The antibody fragment in this study covered a mostly helical surface of a YCII-related domain-containing protein from Paenibacillaceae. On that surface, a tyrosine, leucines and alanines lay among glutamates and histidines, mixing nonpolar patches with polar groups.

Target sequence: MKLFAVFLRNQNQEHAQEHLQAHIDYLSGLRAEGKVLANGRLLEGWGGIVLFRGSNLDEVLELVKQDPFVIHEVRSYEIFEWDAKWAPNVTIS

Starting antibody Fv: VH: QVQLQESGPELVKPGASVKISCKASGYTFTEGAMSWVKQSNGKSLEWIGIIYPLTDETNYNQKFKGKATLTVDQASSTAYMQLNSLTSEDSAVYYCVRTPFLALDPAYWGQGTTLTVSS VL: DIVLTQSPSSIYASLGERVTLTCKASQDIYKFLNWFQQKPGKSPKTLIYRASKLADGVPSRFSGGGSGQDYSLTISSLEFEDIGIYYCLQGLFNYHTFGGGTRLEIK

The two are predicted to dock like this:
């Protein structure tokens, strides 16, 4: 399995509140199914980061495009496969 | 290729408990969610709850809290639903459903387990 | 909770007719909608997922569409084997809800 860094940059915020709960639930489900390792809002930044675990870029792209925030252009996305290096006491399963 | 094999029909007495199993194959068991569904009278569908095998997290329909308990065994790729304090109202066909939380894959249904609670 | 309302509750149609079923959600479900068919005495079979994607082995006369709160299933030319009950299912949230079903019969 490969790792992907996904950057969700804030865009049109007019409808953000309307889609917020669905966005939260979407990412929570992805974490519960093992597709997302971690995600979070940049507290004083431009949006959020999502760390994906997937077989290939096409799988991750499909999942990112289904995010309610992406569907409604609340956030745009950039996706990079990344060669993550973990501290010795961090495990990924 | 995804297959869900449920345990066989159950005939039980009121007040008893039953544990229905659902063995999954053809996919990575921890990369999905398992829902359980009650079908009464051959039509009425009610969602009972969902379990995520990776984390053991569950969410239940309020109607079934206290009635149903969902568990999984990752080693055997098997989901379980225990139904407690059975009454005739619990007589139904019960399905496990591998619902990809996401729309990447279609939902896959088990063959159903007929539960009969006889007085 | 998200409520799915299917209509009509029953359809009586002739062989070869175009048939359309609808499923209305009480809020946006972002195309996380499945359609499935249950033939008499059988377990359910998924026809459509993600609102419009055809499941493997499902005849191409079936199609799905819609977005937001409004979704539909279309059978382009009804065949005898299509008799049964059709349900919609939403799956975005960590709970699932079903429509009440549409019974399809041949006149």
């Amino acid at each position: 399995m490969k790792l992907f860094a996904v950057f969700l940059r804030n865009q049109n915020q007019e409808h953000a509140q309307e889609h917020l709960q669905a966005h939260i639930d979407y990412l929570s489900g992805l974490r519960a199914e093992g597709k997302v390792l971690a995600n979070g809002r940049l507290l004083e930044g431009w949006g959020g980061i999502v760390l994906f675990r997937g077989s290939n870029l096409d799988e991750v792209l499909e999942l990112v495009k289904q995010d309610p925030f992406v569907i409604h252009e609340v956030r745009s996305y950039e996706i990079f496969e990344w060669d993550a290096k973990w501290a010795p006491n961090v495990t990924i399963s | 290729q995804v297959q869900l094999q449920e345990s066989g029909p159950e005939l039980v007495k009121p007040g008893a408990s039953v544990k229905i199993s659902c063995k999954a194959s053809g996919y990575t068991f921890t990369e999905g969610a398992m829902s359980w569904v009650k079908q009464s009278n051959g039509k009425s569908l009610e969602w009972i709850g969902i379990i995520y095998p990776l984390t053991d997290e569950t969410n239940y329909n309020q109607k079934f809290k206290g009635k149903a308990t969902l568990t999984v065994d990752q080693a055997s790729s098997t989901a379980y639903m225990q139904l407690n304090s059975l009454t005739s109202e619990d007589s139904a066909v019960y399905y496990c459903v591998r619902t990809p939380f996401l729309a990447l894959d279609p939902a896959y249904w088990g063959q159903g387990t007929t539960l009969t609670v006889s007085s | 909770d998200i409520v799915l309302t299917q209509s009509p509750s029953s359809i009586y149609a002739s062989l070869g007719e175009r048939v359309t079923l609808t499923c209305k959600a009480s809020q946006d479900i972002y195309k996380f909608l499945n359609w499935f068919q249950q033939k008499p005495g059988k377990s359910p079979k998924t026809l459509i997922y993600r609102a419009s994607k055809l499941a493997d082995g499902v005849p191409s006369r079936f199609s799905g569409g819609g977005s937001g709160q409004d979704y539909s299933l279309t059978i382009s030319s009804l065949e005898f084997e299509d008799i049964g009950i059709y349900y919609c299912l939403q799956g975005l949230f960590n709970y699932h809800t079903f429509g009440g079903g549409t019974r399809l019969e041949i006149k």

Every structure and outcome described here was computed from models of the two proteins together, and none was measured. Numbering is sequential along each chain and follows no antibody scheme.

At the start, heavy-chain F101, L102 and L104 in CDR-H3 together covered target Y26, G29, L30, E33, E62 and L63, while heavy-chain Y52 rested on target A32 and E33. The light chain extended the footprint toward target H19, Q66 and H72. Each design was compared with its parent, the best design up to that point.

## Design 1: heavy-chain E31Q and Y52F

With heavy-chain E31Q and Y52F, the design ranked worse than the starting antibody. E31 in CDR-H1 had only grazed target M1, E33 and K35, while Y52 in CDR-H2 had packed against target A32 and E33. The pair removed a charge and a hydroxyl, but no reliable binding pose emerged to show which mattered.

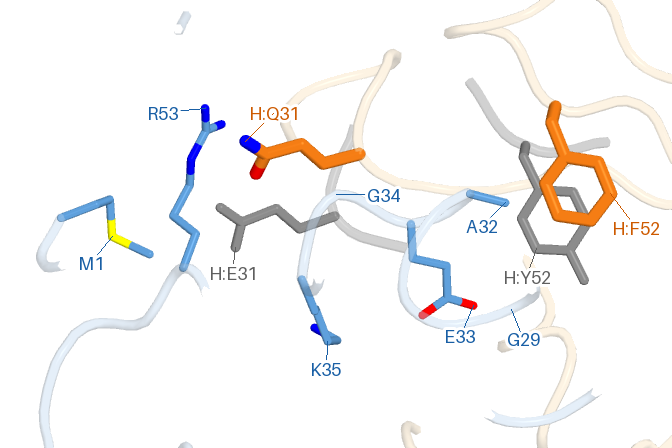
Heavy-chain Y52F and E31Q near target M1, A32, E33 and K35, with old side chains gray, new ones orange and target residues blue. In every panel, a dashed line is a polar contact in that particular model; the description keeps to bonds found in a majority of the models.

## Design 2: heavy-chain E31Q and D56G

Pairing heavy-chain E31Q with D56G was predicted to be deleterious. E31 was peripheral, and D56 in CDR-H2 had no lasting target contact, yet the variant could not be placed with confidence. The parent's contacts offered little explanation.

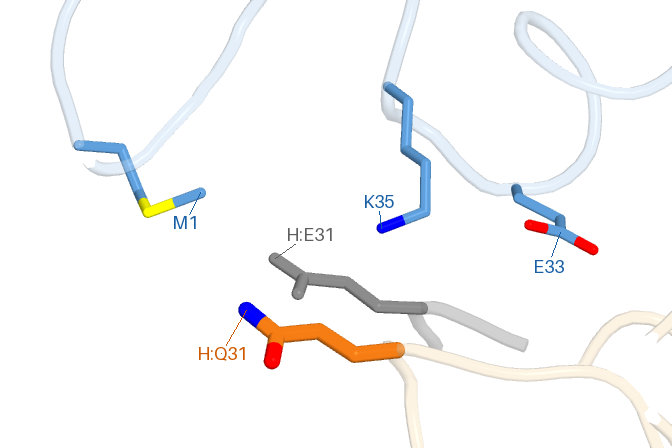
Heavy-chain E31Q beside target M1, E33 and K35.

## Design 3: heavy-chain L104F, light-chain F32N

Heavy-chain L104F with light-chain F32N ranked worse. L104 had rested against target E62 and L63, and F32 in CDR-L1 against target Y26 and Q66. The new pose was uncertain. A rigid ring may have crowded the first site, or the small, polar asparagine may have left the second poorly covered.

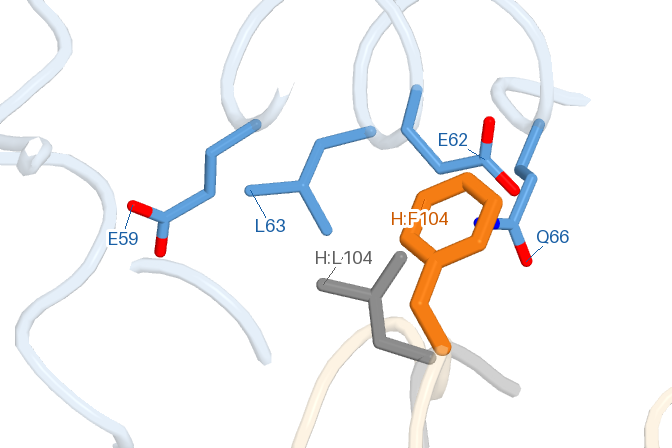
Heavy-chain L104F, overlaid on the parent's pose, near target E62, L63 and Q66.

## Design 4: heavy-chain T55Y, light-chain Y30F

The combination of heavy-chain T55Y and light-chain Y30F was predicted to be deleterious. T55 in CDR-H2 had brushed target A32. Y30 in CDR-L1 had hydrogen-bonded to target H19 and nestled among H19, A22, P68 and H72. Phenylalanine cannot make that bond, but added bulk at position 55 could also have hurt, and there was no dependable pose to inspect.

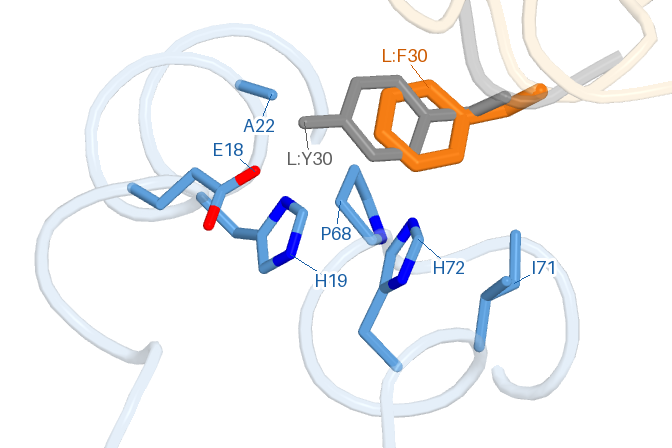
Light-chain Y30F among target H19, A22, P68 and H72.

## Design 5: heavy-chain E57A and A103G

Trimming two heavy-chain residues through E57A and A103G gave a design that ranked worse. E57 in CDR-H2 had lightly touched target A32, as A103 in CDR-H3 had target Q66. Such faint contacts did not explain why the pose became uncertain, though glycine may have loosened the loop.

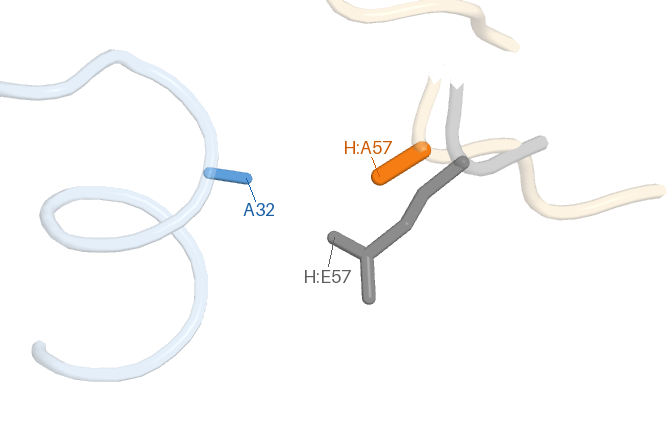
Heavy-chain E57A next to target A32.

## Design 6: heavy-chain E57L, light-chain F93I

Heavy-chain E57L and light-chain F93I together ranked worse, leaving the starting antibody as the parent. E57 had skimmed target A32, and F93 in CDR-L3 had lain across target A22 and D25. Branched isoleucine may cover that helix less well than a flat ring, although the new contacts could not be established.

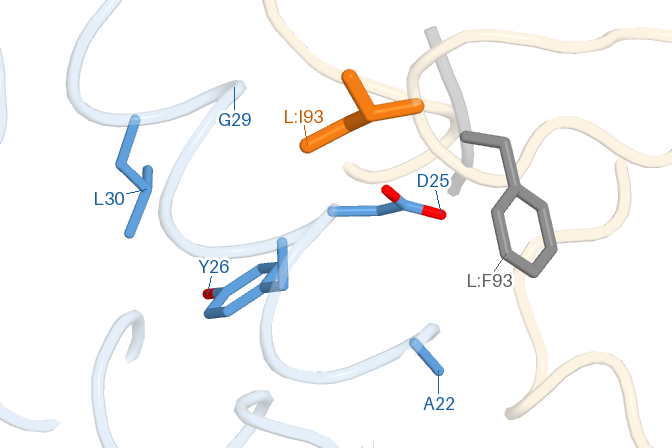
Light-chain F93I near target A22, D25 and Y26.

## Design 7: heavy-chain L54F and L102M

Heavy-chain L54F with L102M was predicted to be beneficial, and both were carried forward. In CDR-H2, L54 had only skirted target residues R31 to G34, whereas F54 packed against E33 and G34. Glycine leaves the backbone exposed, which may suit a flat ring. M102 kept leucine's contacts with target Y26 and L30 but gave up L63.

Elsewhere, heavy-chain T55 settled onto target A32, and light-chain R50 traded a salt bridge with target E62 for a hydrogen bond to Q66. Either substitution could have driven the gain.

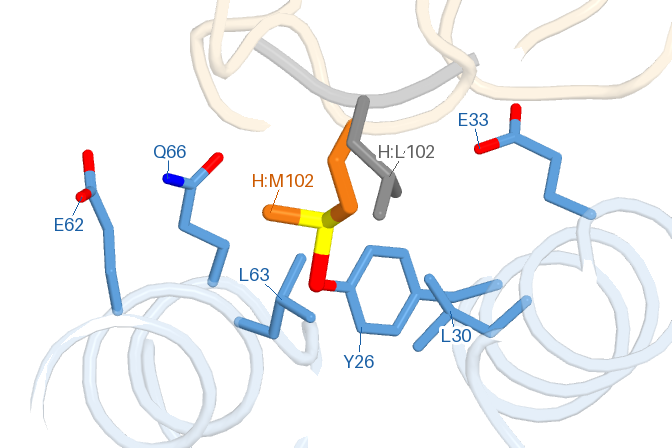
Heavy-chain L102M near target Y26, L30 and L63.

## Design 8: heavy-chain P100R and F101W

Adding heavy-chain P100R and F101W in CDR-H3 produced a design that ranked better and became the parent. P100 had made no stable target contact, and R100 just reached target E33. F101 had rested on target G29, while the larger W101 spread across L30, E33, K35 and L63. Heavy-chain W101 and M102 both gained backbone hydrogen bonds to target E33.

Heavy-chain L104 shifted from target E62 and L63 to Q66, and light-chain R50 swapped its Q66 bond for the E62 salt bridge again. The broader ring probably helped, but replacing proline may also have freed the backbone and put a useful positive charge near E33.

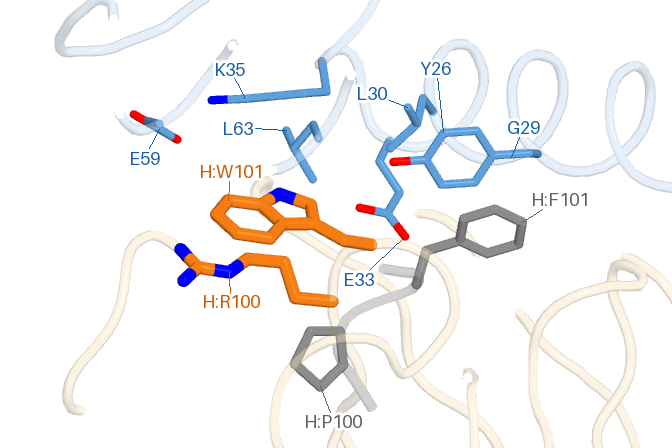
Heavy-chain F101W and P100R near target G29, L30, E33, K35 and L63.

## Design 9: heavy-chain F54Q, light-chain N94V

Heavy-chain F54Q with light-chain N94V ranked far worse. Where F54 had packed against target G34, glutamine made only glancing contact with A32, G34 and S93. In CDR-L3, N94 had lacked a steady partner, and valine merely grazed target D25.

Heavy-chain T55 lost target A32 and light-chain Y30 lost a contact with target I71, although heavy-chain L104 regained target L63. Looser CDR-H2 packing was a plausible cause.

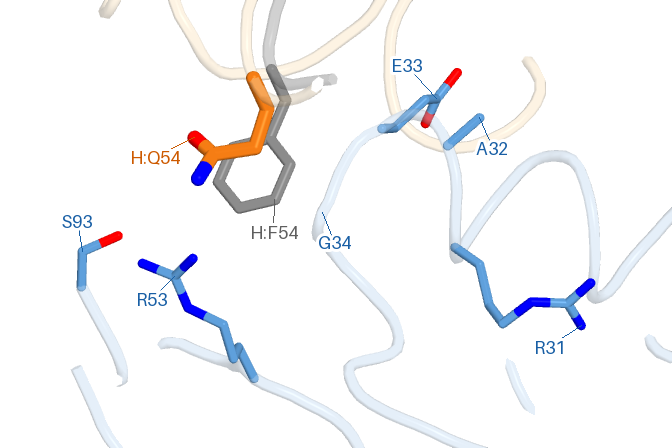
Heavy-chain F54Q near target A32, G34 and S93.

## Design 10: heavy-chain G32L and L104Q

The heavy-chain pair G32L and L104Q was predicted to be strongly deleterious. G32 in CDR-H1 had sat just within reach of target E33, and L104 had leaned on target Q66. No trustworthy pose resulted. Leucine may not have fitted the space left by glycine, or glutamine may have been too polar for position 104.

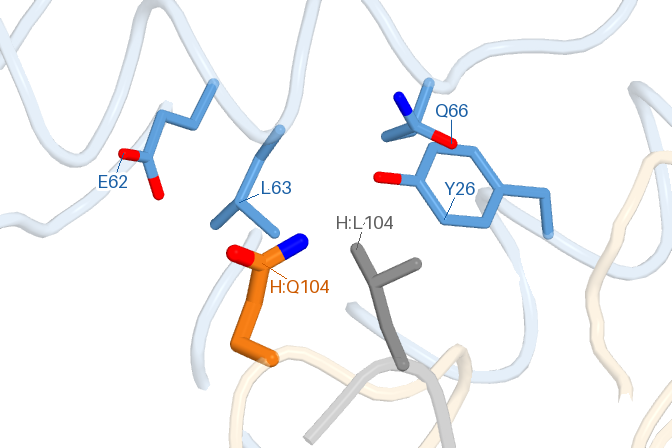
Heavy-chain L104Q, overlaid on the parent's pose, near target E62, L63 and Q66.

## Design 11: heavy-chain M34I, light-chain Y95P

With heavy-chain M34I in CDR-H1 and light-chain Y95P in CDR-L3, the design ranked better, and both were kept. Neither position had a persistent target contact before or after, so any effect was probably indirect, perhaps through loop shape.

Heavy-chain M102 picked up target L30 as W101 let it go, and heavy-chain L104 returned from target Q66 to E62 and L63. Light-chain Y30 lost its contact with target I71.

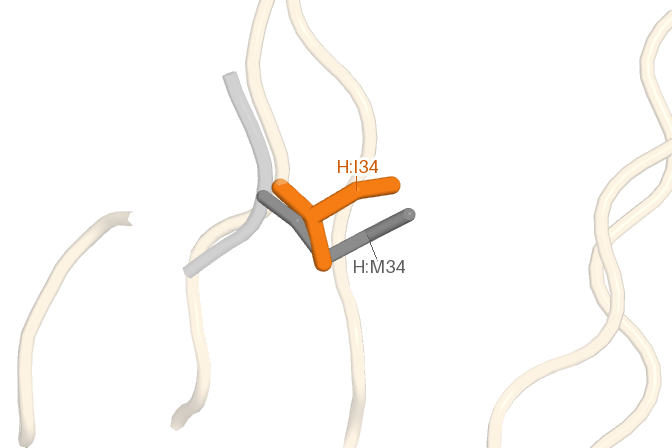
Heavy-chain M34I, with no target residue close enough to be drawn.

## Design 12: heavy-chain Y52F, light-chain Y30R

Combining heavy-chain Y52F with light-chain Y30R was predicted to be highly deleterious. Y52 had covered target A32 and E33, and Y30 had bonded to target H19 while filling the space by A22, P68 and H72. The variant's placement was unresolved. Flexible, charged arginine may be a poor replacement for a ring between histidines and proline.

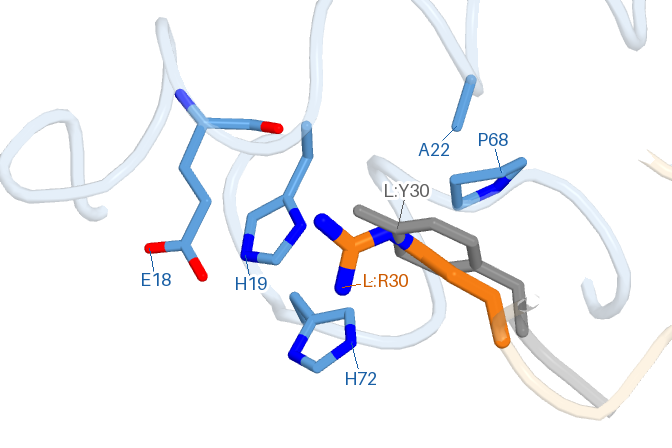
Light-chain Y30R, overlaid on the parent's pose, among target H19, A22, P68 and H72.

## Design 13: heavy-chain T55I, light-chain Y30W

Heavy-chain T55I plus light-chain Y30W ranked far worse. In the parent, T55 both touched target A32 and hydrogen-bonded to its backbone, which an isoleucine side chain cannot do. Tryptophan kept position 30 aromatic, but was bulkier and had no hydroxyl to offer target H19. Either change might account for the lack of a convincing pose.

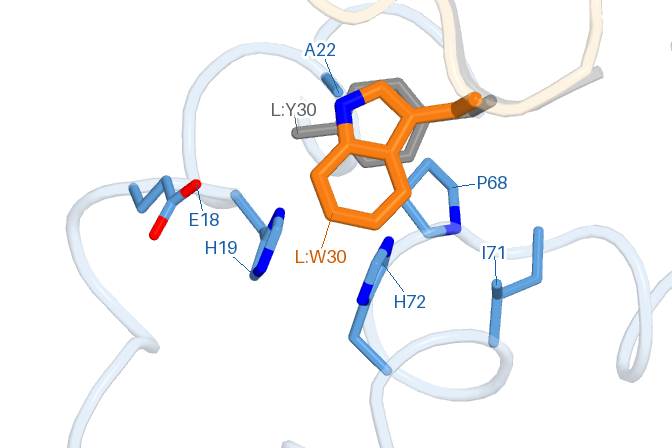
Light-chain Y30W, overlaid on the parent's pose, near target H19, P68, I71 and H72.

## Design 14: heavy-chain Y52F and W101F

Heavy-chain Y52F and W101F were together predicted to be strongly deleterious. F52 retained tyrosine's packing against target A32 and E33. F101 kept the backbone hydrogen bond to target E33 and the contact with K35, but no longer packed against E33. That pointed toward the smaller ring at 101, without excluding a role for the missing hydroxyl at 52.

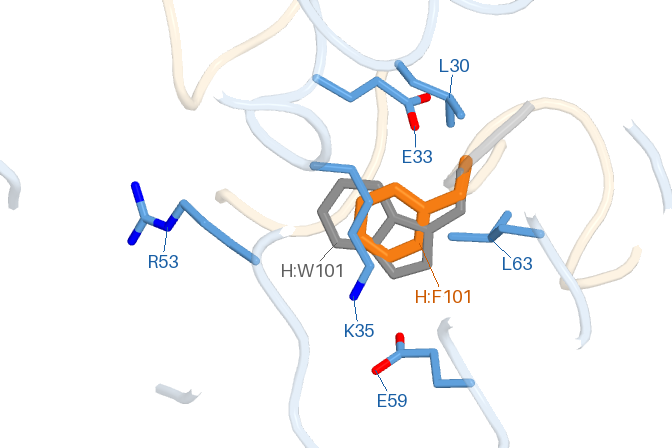
Heavy-chain W101F near target L30, E33 and K35.

## Design 15: heavy-chain Y52M and T55I

The design carrying heavy-chain Y52M and T55I ranked much worse. Both original residues had converged on target A32, with Y52 also covering E33. The replacements offered neither a ring nor a hydroxyl for the target backbone, and gave no credible pose, suggesting that hydrophobicity alone was insufficient here.

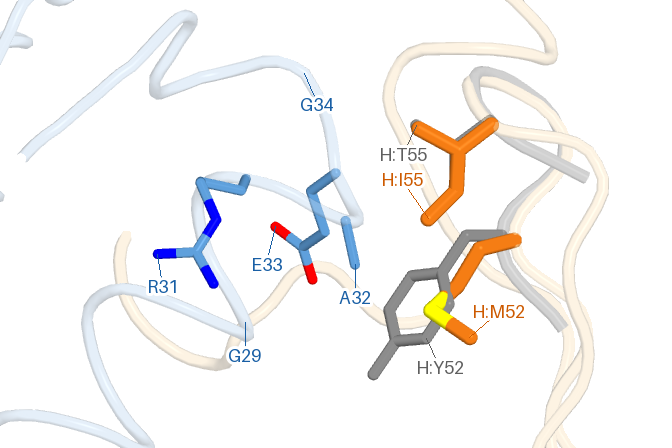
Heavy-chain T55I and Y52M around target A32, E33 and G34.

## Design 16: heavy-chain F54V, light-chain F93E

Heavy-chain F54V with light-chain F93E was predicted to be highly deleterious. F54 had spanned target E33, G34 and R53, and F93 had covered target A22. The new arrangement was unclear. Valine may have been too short, and glutamate may have been repelled by nearby target D25.

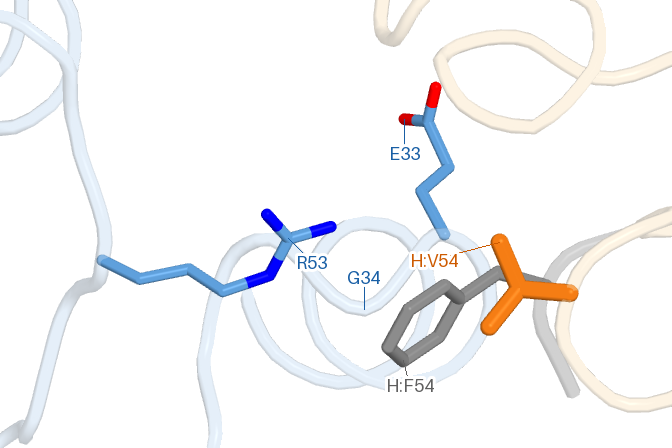
Heavy-chain F54V, overlaid on the parent's pose, beside target E33, G34 and R53.

## Design 17: heavy-chain L104V, light-chain Y30K

With heavy-chain L104V and light-chain Y30K, the design ranked far worse. L104 had reached target E62 and L63, while Y30 had occupied its site by target H19 and P68. No pose was reliable, but valine's shorter reach and lysine's lack of a ring were both plausible costs.

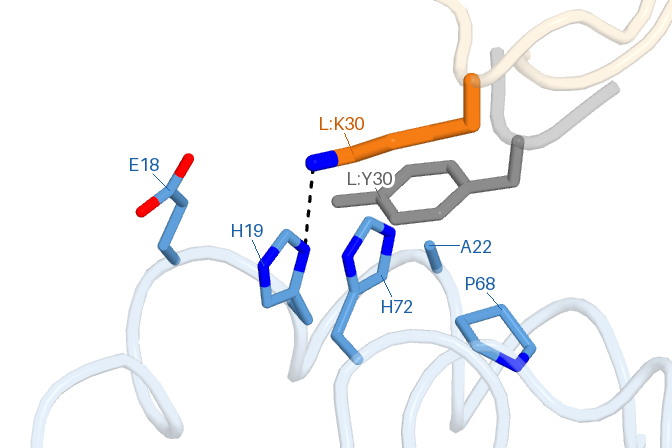
Light-chain Y30K among target H19, A22, P68 and H72.

## The resulting antibody

Design 11 was the best overall and ranked far better than the start, with moderate confidence in its predicted interface. It carried heavy-chain M34I, L54F, P100R, F101W and L102M, plus light-chain Y95P.

Final sequence: VH: QVQLQESGPELVKPGASVKISCKASGYTFTEGAISWVKQSNGKSLEWIGIIYPFTDETNYNQKFKGKATLTVDQASSTAYMQLNSLTSEDSAVYYCVRTRWMALDPAYWGQGTTLTVSS VL: DIVLTQSPSSIYASLGERVTLTCKASQDIYKFLNWFQQKPGKSPKTLIYRASKLADGVPSRFSGGGSGQDYSLTISSLEFEDIGIYYCLQGLFNPHTFGGGTRLEIK

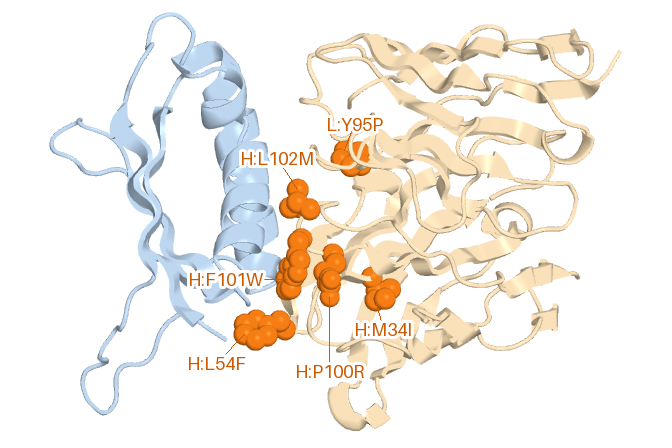
The whole final complex, with the target pale blue, the binder pale orange and side chains that differ from the start as orange spheres.

## What this target wants

Because substitutions came in pairs, preferences at single positions remain inferences. The predictions favored broad aromatic coverage of target A32 to K35 by heavy-chain Y52, F54 and W101. They also favored hydrogen bonds from heavy-chain T55 to the target's A32 backbone, and from the CDR-H3 backbone to target E33. Nonpolar heavy-chain M102 covered target Y26, G29 and L30, while leucine at heavy-chain 104 suited target E62 and L63.

On the light chain, the predictions favored tyrosine at 30, combining a ring against target P68 and H72 with a hydrogen bond to H19. Light-chain F32, L92 and F93 covered the helix bearing target A22 and Y26, and light-chain D28 and R50, never varied, bonded to target H72 and Q66.

The changes to avoid, on these predictions, were shrinking the interface rings or making them polar, replacing light-chain Y30 even with another aromatic, removing the hydroxyl of heavy-chain T55, and altering the size or polarity of heavy-chain L104.